Designing a minibinder for a bacterial DUF695 domain-containing protein

The binder covers a surface of this DUF695 protein made of an exposed strand, a short helical stretch and nearby loops. It is a 78-residue minibinder, with its second strand paired to the target's strand and its second helix lying alongside. All structures and outcomes here are computed predictions about the interface, not measurements.

Target sequence: MLGKLFGKKKGEGLKENEVRVVLPEESYTLIEYKQDDLPCIAAVNSGLLGFEHKDVFRWHLSVIIDFEELIDNGMPSEEERAIVDPFCDQLDQEIKAGGNALFLVRETWNKTRRLVWMVYDPEIAHQHLQYIIEHHRHPRPFDYRMEEDTDWEQPEWYLSAIKT

Starting binder: KRYHFEAEHPRTGTLIAVEVDADDDEVIEALIEELIRLYEEMLEAEDEEEAEEAFREMLEVALRLAAEVAEEEEEEEQ

This is the structural model for those sequences.
Amino acid sequence: MLGKLFGKKKGEGLKENEVRVVLPEESYTLIEYKQDDLPCIAAVNSGLLGFEHKDVFRWHLSVIIDFEELIDNGMPSEEERAIVDPFCDQLDQEIKAGGNALFLVRETWNKTRRLVWMVYDPEIAHQHLQYIIEHHRHPRPFDYRMEEDTDWEQPEWYLSAIKT
Amino acid sequence: KRYHFEAEHPRTGTLIAVEVDADDDEVIEALIEELIRLYEEMLEAEDEEEAEEAFREMLEVALRLAAEVAEEEEEEEQ
């Protein structure tokens, strides 16, 4: 028994309070391109192509993480990915908790990992990121930026690139 | 009073599921009642545009409700 935090129990096992907003299943389309003559590899959530409630998620959140150990062309070594990827996976789950965010893209370019979500309540995400920073719960330096983007102008570049 | 509510959007698969003991919290009860009211509006809607607007409002209410329930649990732990 996993104590009080039960994430996978069927309905009977949800005796505690729970409000779930479960968004459509994520799927990923890879795109590869050059930016400043360096490779950029991005995994874009193609599940958003059919999502019709975009105007609920009006805030563009980007997190940029600095890699420490690199191989050629600004890409992380296998050892660096073993450190950074689990942090990215955990952060993604935490930012999406309660249905507060939609994952858009994970990019690797020029010594950085960039993660982007569209967010409902920016204060929830902001407070969580500040908690991570204040308690040093990150293996690498990172910055983040939160901007209102009601018309989804920033995601459009990625979504149009994978459409077809 | 304990509330059980579930709604799923037929085209997008967006699911709203509530399993909450409001425990005399007036804010939580009001949000749940609004969610139920919006669901009834969606089912009674005259056209698809009205039904979609009602579901969009349900989603916003559910997200706010999720935040309120999470705050309650954090306070009870400390």
């Amino acid at each position: 028994m996993l104590g009080k935090l039960f994430g996978k129990k069927k309905g009977e096992g949800l005796k505690e309070n729970e409000v779930r907003v479960v968004l459509p299943e994520e799927s990923y389309t890879l795109i590869e391109y050059k930016q400043d003559d360096l490779p950029c590899i991005a995994a874009v959530n193609s599940g958003l192509l059919g999502f019709e409630h975009k105007d609920v998620f009006r805030w563009h959140l980007s997190v940029i993480i600095d890699f420490e150990e690199l191989i050629d062309n600004g890409m992380p070594s296998e050892e660096e990915r073993a450190i950074v990827d689990p942090f990215c996976d955990q952060l993604d789950q935490e930012i999406k908790a309660g249905g507060n965010a939609l994952f858009l893209v994970r990019e690797t370019w020029n010594k950085t990992r960039r993660l982007v979500w569209m967010v409902y309540d920016p204060e929830i995400a902001h407070q969580h990121l500040q908690y991570i920073i204040e308690h040093h719960r990150h293996p690498r330096p990172f910055d983040y930026r939160m901007e209102e983007d009601t018309d989804w102008e920033q995601p459009e570049w990625y979504l149009s690139a994978i459409k077809t | 009073k304990r509330y059980h509510f579930e709604a799923e959007h037929p085209r997008t698969g967006t699911l709203i599921a509530v399993e909450v003991d409001a425990d005399d919290d007036e804010v939580i009860e009001a949000l749940i009642e609004e969610l139920i009211r919006l669901y009834e509006e969606m089912l009674e809607a005259e056209d698809e545009e009205e039904a979609e607007e009602a579901f969009r409002e349900m989603l916003e209410v559910a997200l706010r409700l999720a935040a309120e329930v999470a705050e309650e649990e954090e306070e009870e732990e400390q």

Swaps are always in the binder, and each mutant is compared with the baseline, the best design so far.

Would Glu19Asp/Arg56Phe tighten or loosen the grip? Glu19 pairs backbones with target Glu18, while Arg56 rests on target Val56, near Arg58. Prediction: Loosen it greatly. No reliable binding pose emerges, perhaps partly because aspartate suits strands poorly.

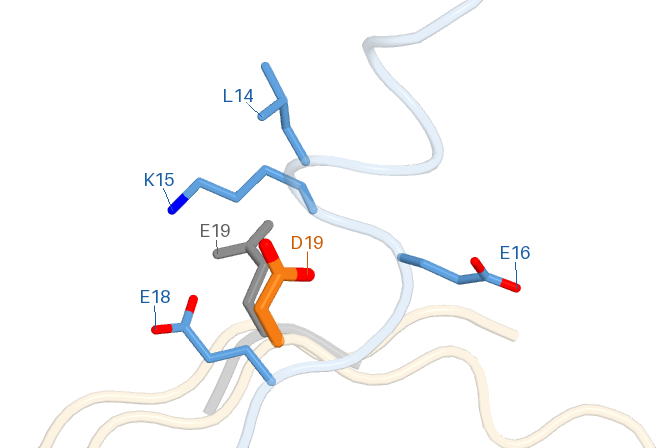
Glu19Asp near target Lys15 and Glu18, with the old side chain gray, the new one orange and target residues blue. Here and below, any dashes link polar atoms that lie close in one sampled model; a bond that most other predictions lack is treated as absent in the text.

Judge Leu63Phe, at a helix position nestled against target Val21, Phe57, Gly99 and Tyr120: does binding drop? Prediction: Yes, it drops. The binder's placement becomes uncertain, suggesting that this baseline does not readily accommodate the ring.

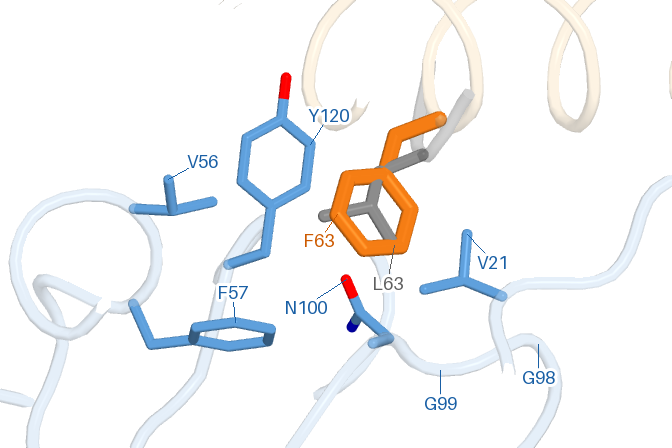
Leu63Phe among target Val21, Phe57 and Tyr120.

Arg64 and Ala67 only graze target Tyr120 and Ile124, respectively. Would skipping Arg64Ile/Ala67Val mean missing a better binder? Prediction: No, binding declines sharply. No convincing complex forms, possibly because both newcomers branch close to the backbone, which helices disfavor.

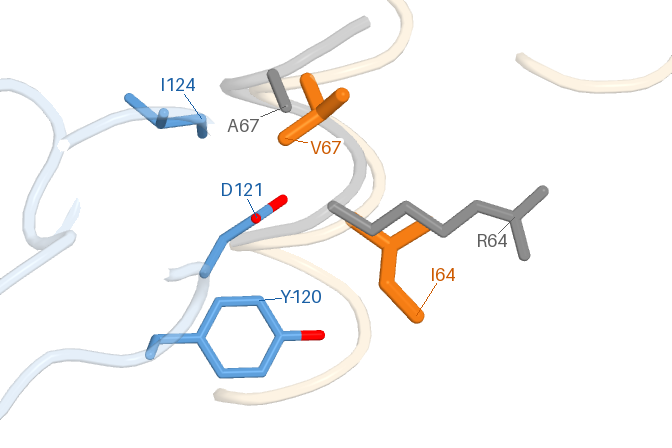
Arg64Ile/Ala67Val near target Tyr120 and Ile124.

Can you tell me whether Glu73Leu, at a position brushing target Asn17, improves or worsens binding? Prediction: Neither; it looks neutral. Leucine makes the same faint contact, and the baseline stays.

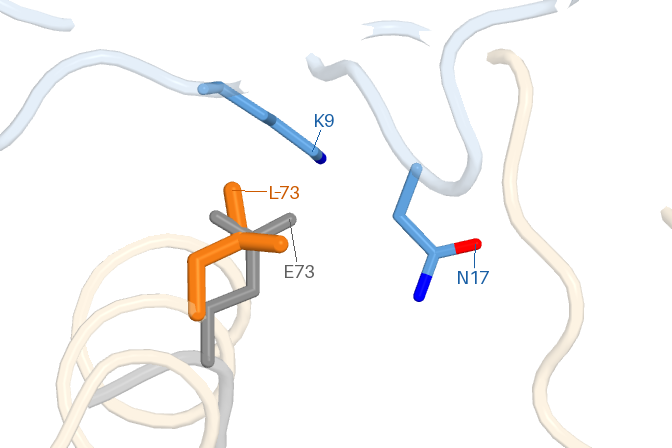
Glu73Leu near target Lys9 and Asn17.

Would Glu19Pro/Arg64Leu/Leu65Gln/Glu73Asp tighten or loosen the grip? Glu19 pairs with target Glu18, Leu65 leans on target Val19, and the others hardly make contact. Prediction: Loosen it greatly. The pose is unresolved. Proline lacks the amide hydrogen used in strand pairing, making it one plausible culprit.

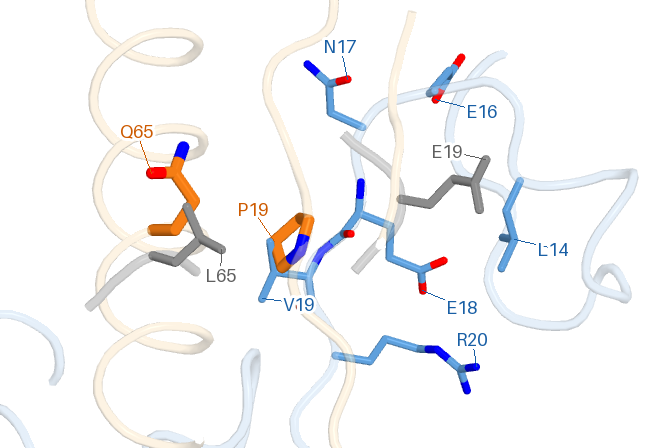
Glu19Pro/Leu65Gln, overlaid on the baseline pose, near target Glu18 and Val19.

Judge Arg11Lys/Glu52Met/Arg64Ser/Val69Asn: does binding drop? Target Glu52 forms a salt bridge with Arg11 but also faces the binder's own Glu52. Arg64 skims target Tyr120, and Val69 touches target Asn17 and Val19. Prediction: No, it holds steady. Lys11 keeps the bridge, Met52 meets target Glu52 and His53, and Ser64 hydrogen-bonds to target Tyr120, while Asn69 loses target Asn17. Gains and losses may cancel, and the swaps are not kept.

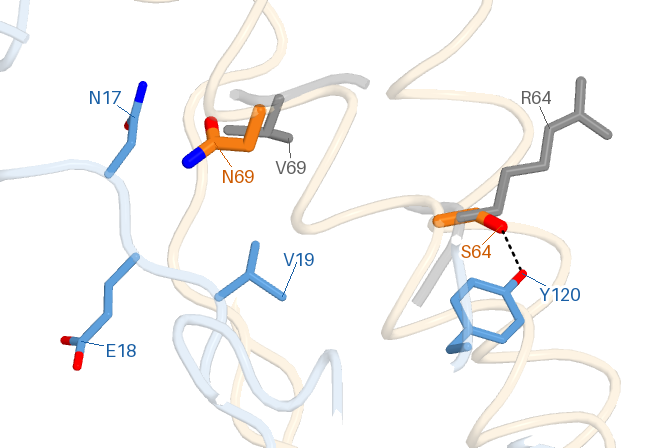
Arg64Ser/Val69Asn near target Asn17, Val19 and Tyr120.

Suppose we skip Leu63Arg, which replaces the leucine against target Phe57 and Tyr120. Would we miss a better binder? Prediction: No, binding declines steeply. There is no dependable pose, probably because burying a charge in this hydrophobic patch is costly.

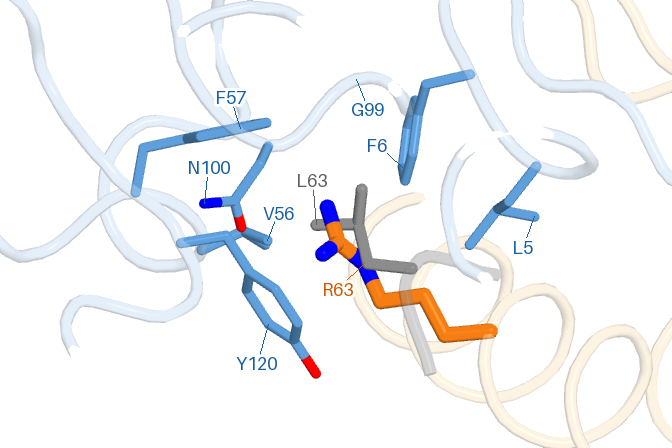
Leu63Arg beside target Phe57, Gly99 and Tyr120.

Does Val20Tyr/Leu59Phe improve or worsen binding? Val20 contacts target Asn17, and Leu59 sits against target His53 and Val56. Prediction: Worsens it greatly. The binder has no clear placement; either ring might crowd the interface or the binder's own core.

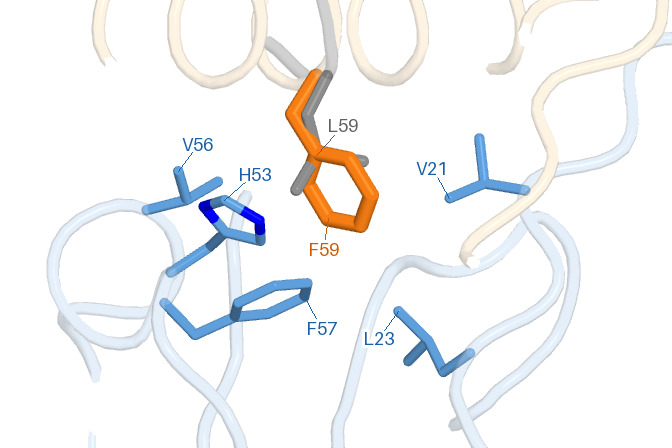
Leu59Phe, overlaid on the baseline pose, near target His53 and Val56.

Would Val20Glu/Arg56Trp, replacing residues that touch target Asn17 and Val56, tighten or loosen the grip? Prediction: Loosen it greatly. Without a trustworthy pose, contacts cannot tell us whether the new charge or the bulk is responsible.

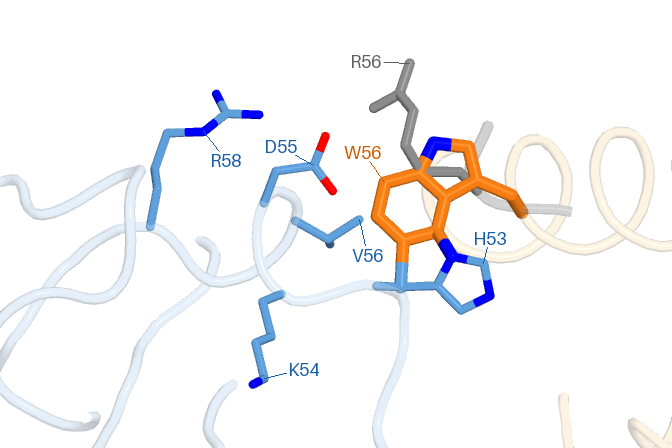
Arg56Trp near target Asp55, Val56 and Arg58.

Judge Ala17Gln/Glu52Val: does binding drop? Ala17 lies against target Arg20 and pairs with its backbone, while binder Glu52 faces target Glu52. Prediction: No, it climbs. Gln17 keeps the pairing and adds a hydrogen bond to target Arg20, and binder His9 bonds to target His53, though some helix packing is lost. Val52 makes little contact but presumably relieves charge repulsion. Either swap could be responsible, and both enter the baseline.

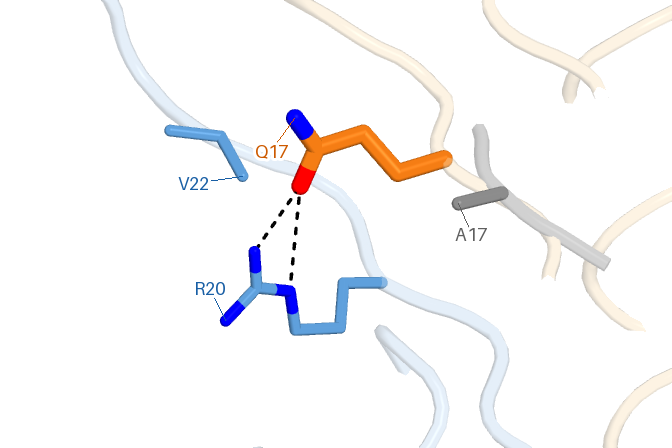
Ala17Gln beside target Arg20 and Val22.

Leu15 pairs backbones with target Val22 and also rests against it. Would passing over Leu15Ile mean missing a better binder? Prediction: Yes, keep it; it binds better. The pairing survives without the packing, and binder Glu73 gains a hydrogen bond to target Asn17. Isoleucine's preference for strands may steady this edge. This is the new baseline.

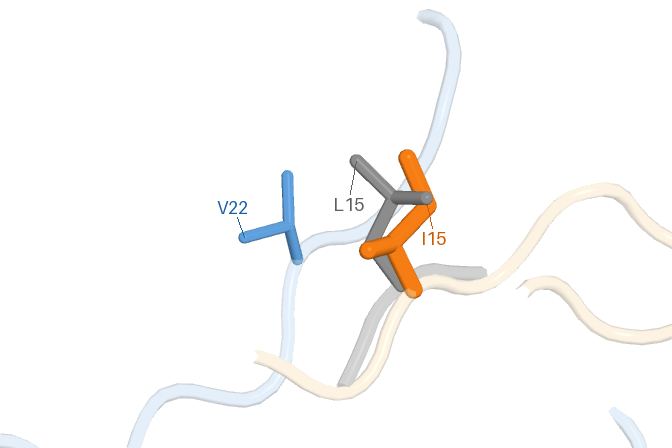
Leu15Ile beside target Val22.

Can you tell me whether Arg11Tyr/Val52Ile/Leu63Tyr/Val69Ala improves or worsens binding? Arg11 bridges to target Glu52, which Val52 grazes; Leu63 meets target Phe57, Gly99 and Tyr120; Val69 touches target Asn17. Prediction: Worsens it greatly. No credible pose remains, perhaps because the salt bridge is removed or a hydroxyl enters the hydrophobic patch.

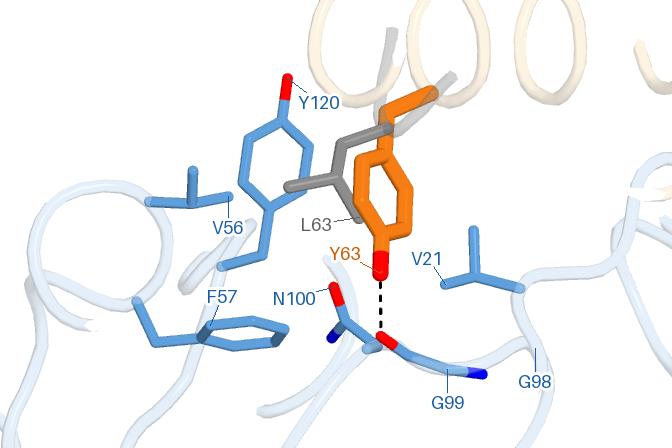
Leu63Tyr among target Val21, Phe57 and Tyr120.

Would Arg11Ser/Gln17Leu/Arg56Val/Ala62Trp tighten or loosen the grip? Arg11 and Arg56 now form salt bridges with target Glu52 and Asp55, Gln17 bonds to target Arg20, and Ala62 scarcely reaches target Val19. Prediction: Loosen it greatly. The complex is uncertain, plausibly because polar partners disappear while a large ring needs room.

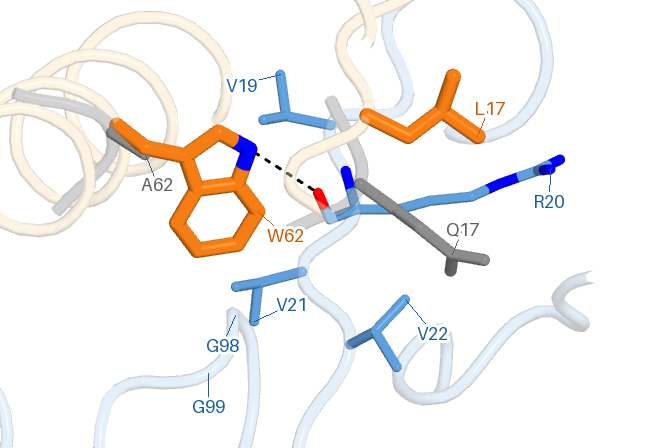
Gln17Leu/Ala62Trp near target Val19 and Arg20.

Judge Leu63Phe on the current baseline, where leucine touches target Phe57, Gly99 and Tyr120: does binding drop? Prediction: Yes, it drops sharply. The ring also reaches target Val21 and Val56, but binder Leu59 and Glu60 lose target Val56, and Ala66 loses target Gly98. It may gain its contacts at its neighbors' expense.

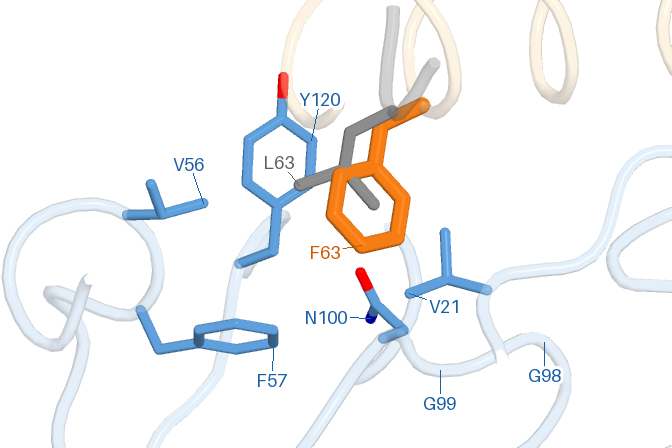
Leu63Phe among target Val21, Val56, Phe57 and Tyr120.

Would leaving out Leu63Val/Val69Leu mean missing a better binder? Leu63 occupies that same patch, and Val69 contacts target Asn17. Prediction: No, drop it; binding declines steeply. Leu69 still meets target Asn17, although Glu73 loses its bond there. Val63 retains only target Tyr120, suggesting that valine is too short.

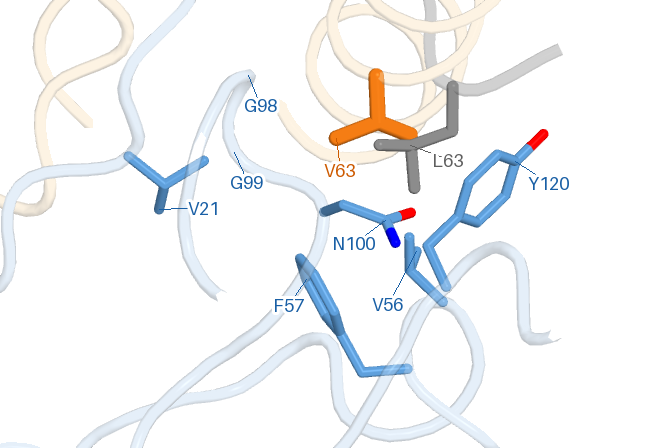
Leu63Val near target Phe57, Gly99 and Tyr120.

Does Thr12Gln/Glu19Gln/Leu63Phe/Glu76Ala improve or worsen binding? Thr12 rests on target Glu52, Glu19 pairs with target Glu18, Leu63 sits in the hydrophobic patch, and Glu76 has no lasting contact. Prediction: Improves it, and all four swaps are kept. Gln12 hydrogen-bonds to the backbone of target Gly50 and Glu52 and lies against Phe51. Gln19 keeps its pairing and adds bonds to the backbone of target Leu14 and Lys15.

Phe63 touches the same residues as it does in the unfavorable single mutant, so its contacts do not explain the reversal. The glutamines may compensate by anchoring the loop and strand, but no mutant tests them separately.

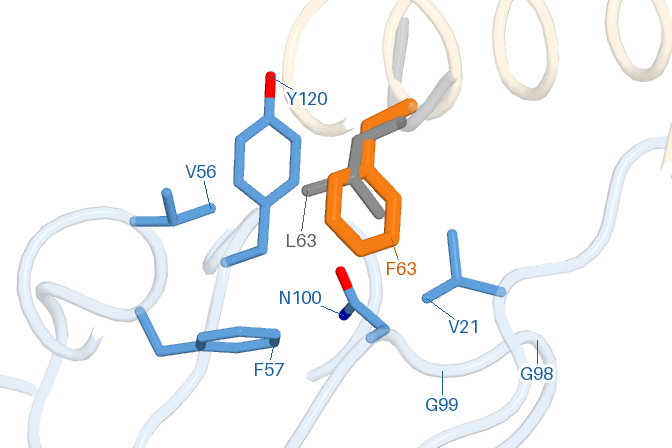
Leu63Phe among target Val21, Val56, Phe57 and Tyr120.

Would Ala66Met/Glu73Thr tighten or loosen the grip? Ala66 rests on target Val19, and Glu73 now only brushes target Asn17. Prediction: Neither, likely. Met66 extends to target Arg20 and Gly98, while Thr73 makes no steady contact. Gln17's extra bond to target Arg20 and Arg56's bridge to target Asp55 disappear, perhaps offsetting the added packing. The baseline stays.

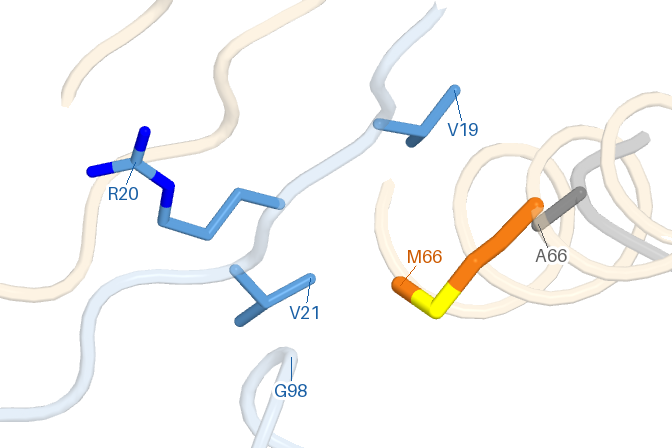
Ala66Met near target Val19, Arg20 and Gly98.

The best design overall carries Thr12Gln/Leu15Ile/Ala17Gln/Glu19Gln/Glu52Val/Leu63Phe/Glu76Ala. It is predicted to bind far better than the start, with a confidently modelled interface.

Final binder: KRYHFEAEHPRQGTIIQVQVDADDDEVIEALIEELIRLYEEMLEAEDEEEAVEAFREMLEVAFRLAAEVAEEEEEAEQ

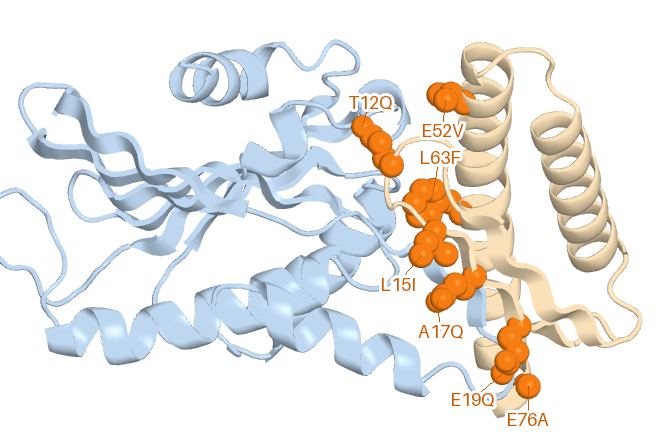
The final complex, with the target pale blue, the binder pale orange and side chains that differ from the start as orange spheres.

So what does this target want? The predictions favor a binder strand whose positions 15, 17 and 19 pair with target Val22, Arg20 and Glu18, with isoleucine at 15 and hydrogen-bonding glutamines at 17 and 19. Around target Glu52, they favor polar partners in binder His9 and Gln12, a positive charge at 11 and an uncharged residue at 52, though these preferences rest on contacts and combined swaps.

On the binder's helix, they favor hydrophobic Leu59, Leu65 and Ala66 over target Val21 and Val19, with Arg56 and Glu60 bridging to target Asp55 and Arg58. Position 63 suits leucine, or phenylalanine only alongside its companion swaps. The predictions disfavor arginine there, as well as the combinations carrying valine or tyrosine at 63, proline or aspartate at 19, or aromatic bulk at 56, 59 or 62.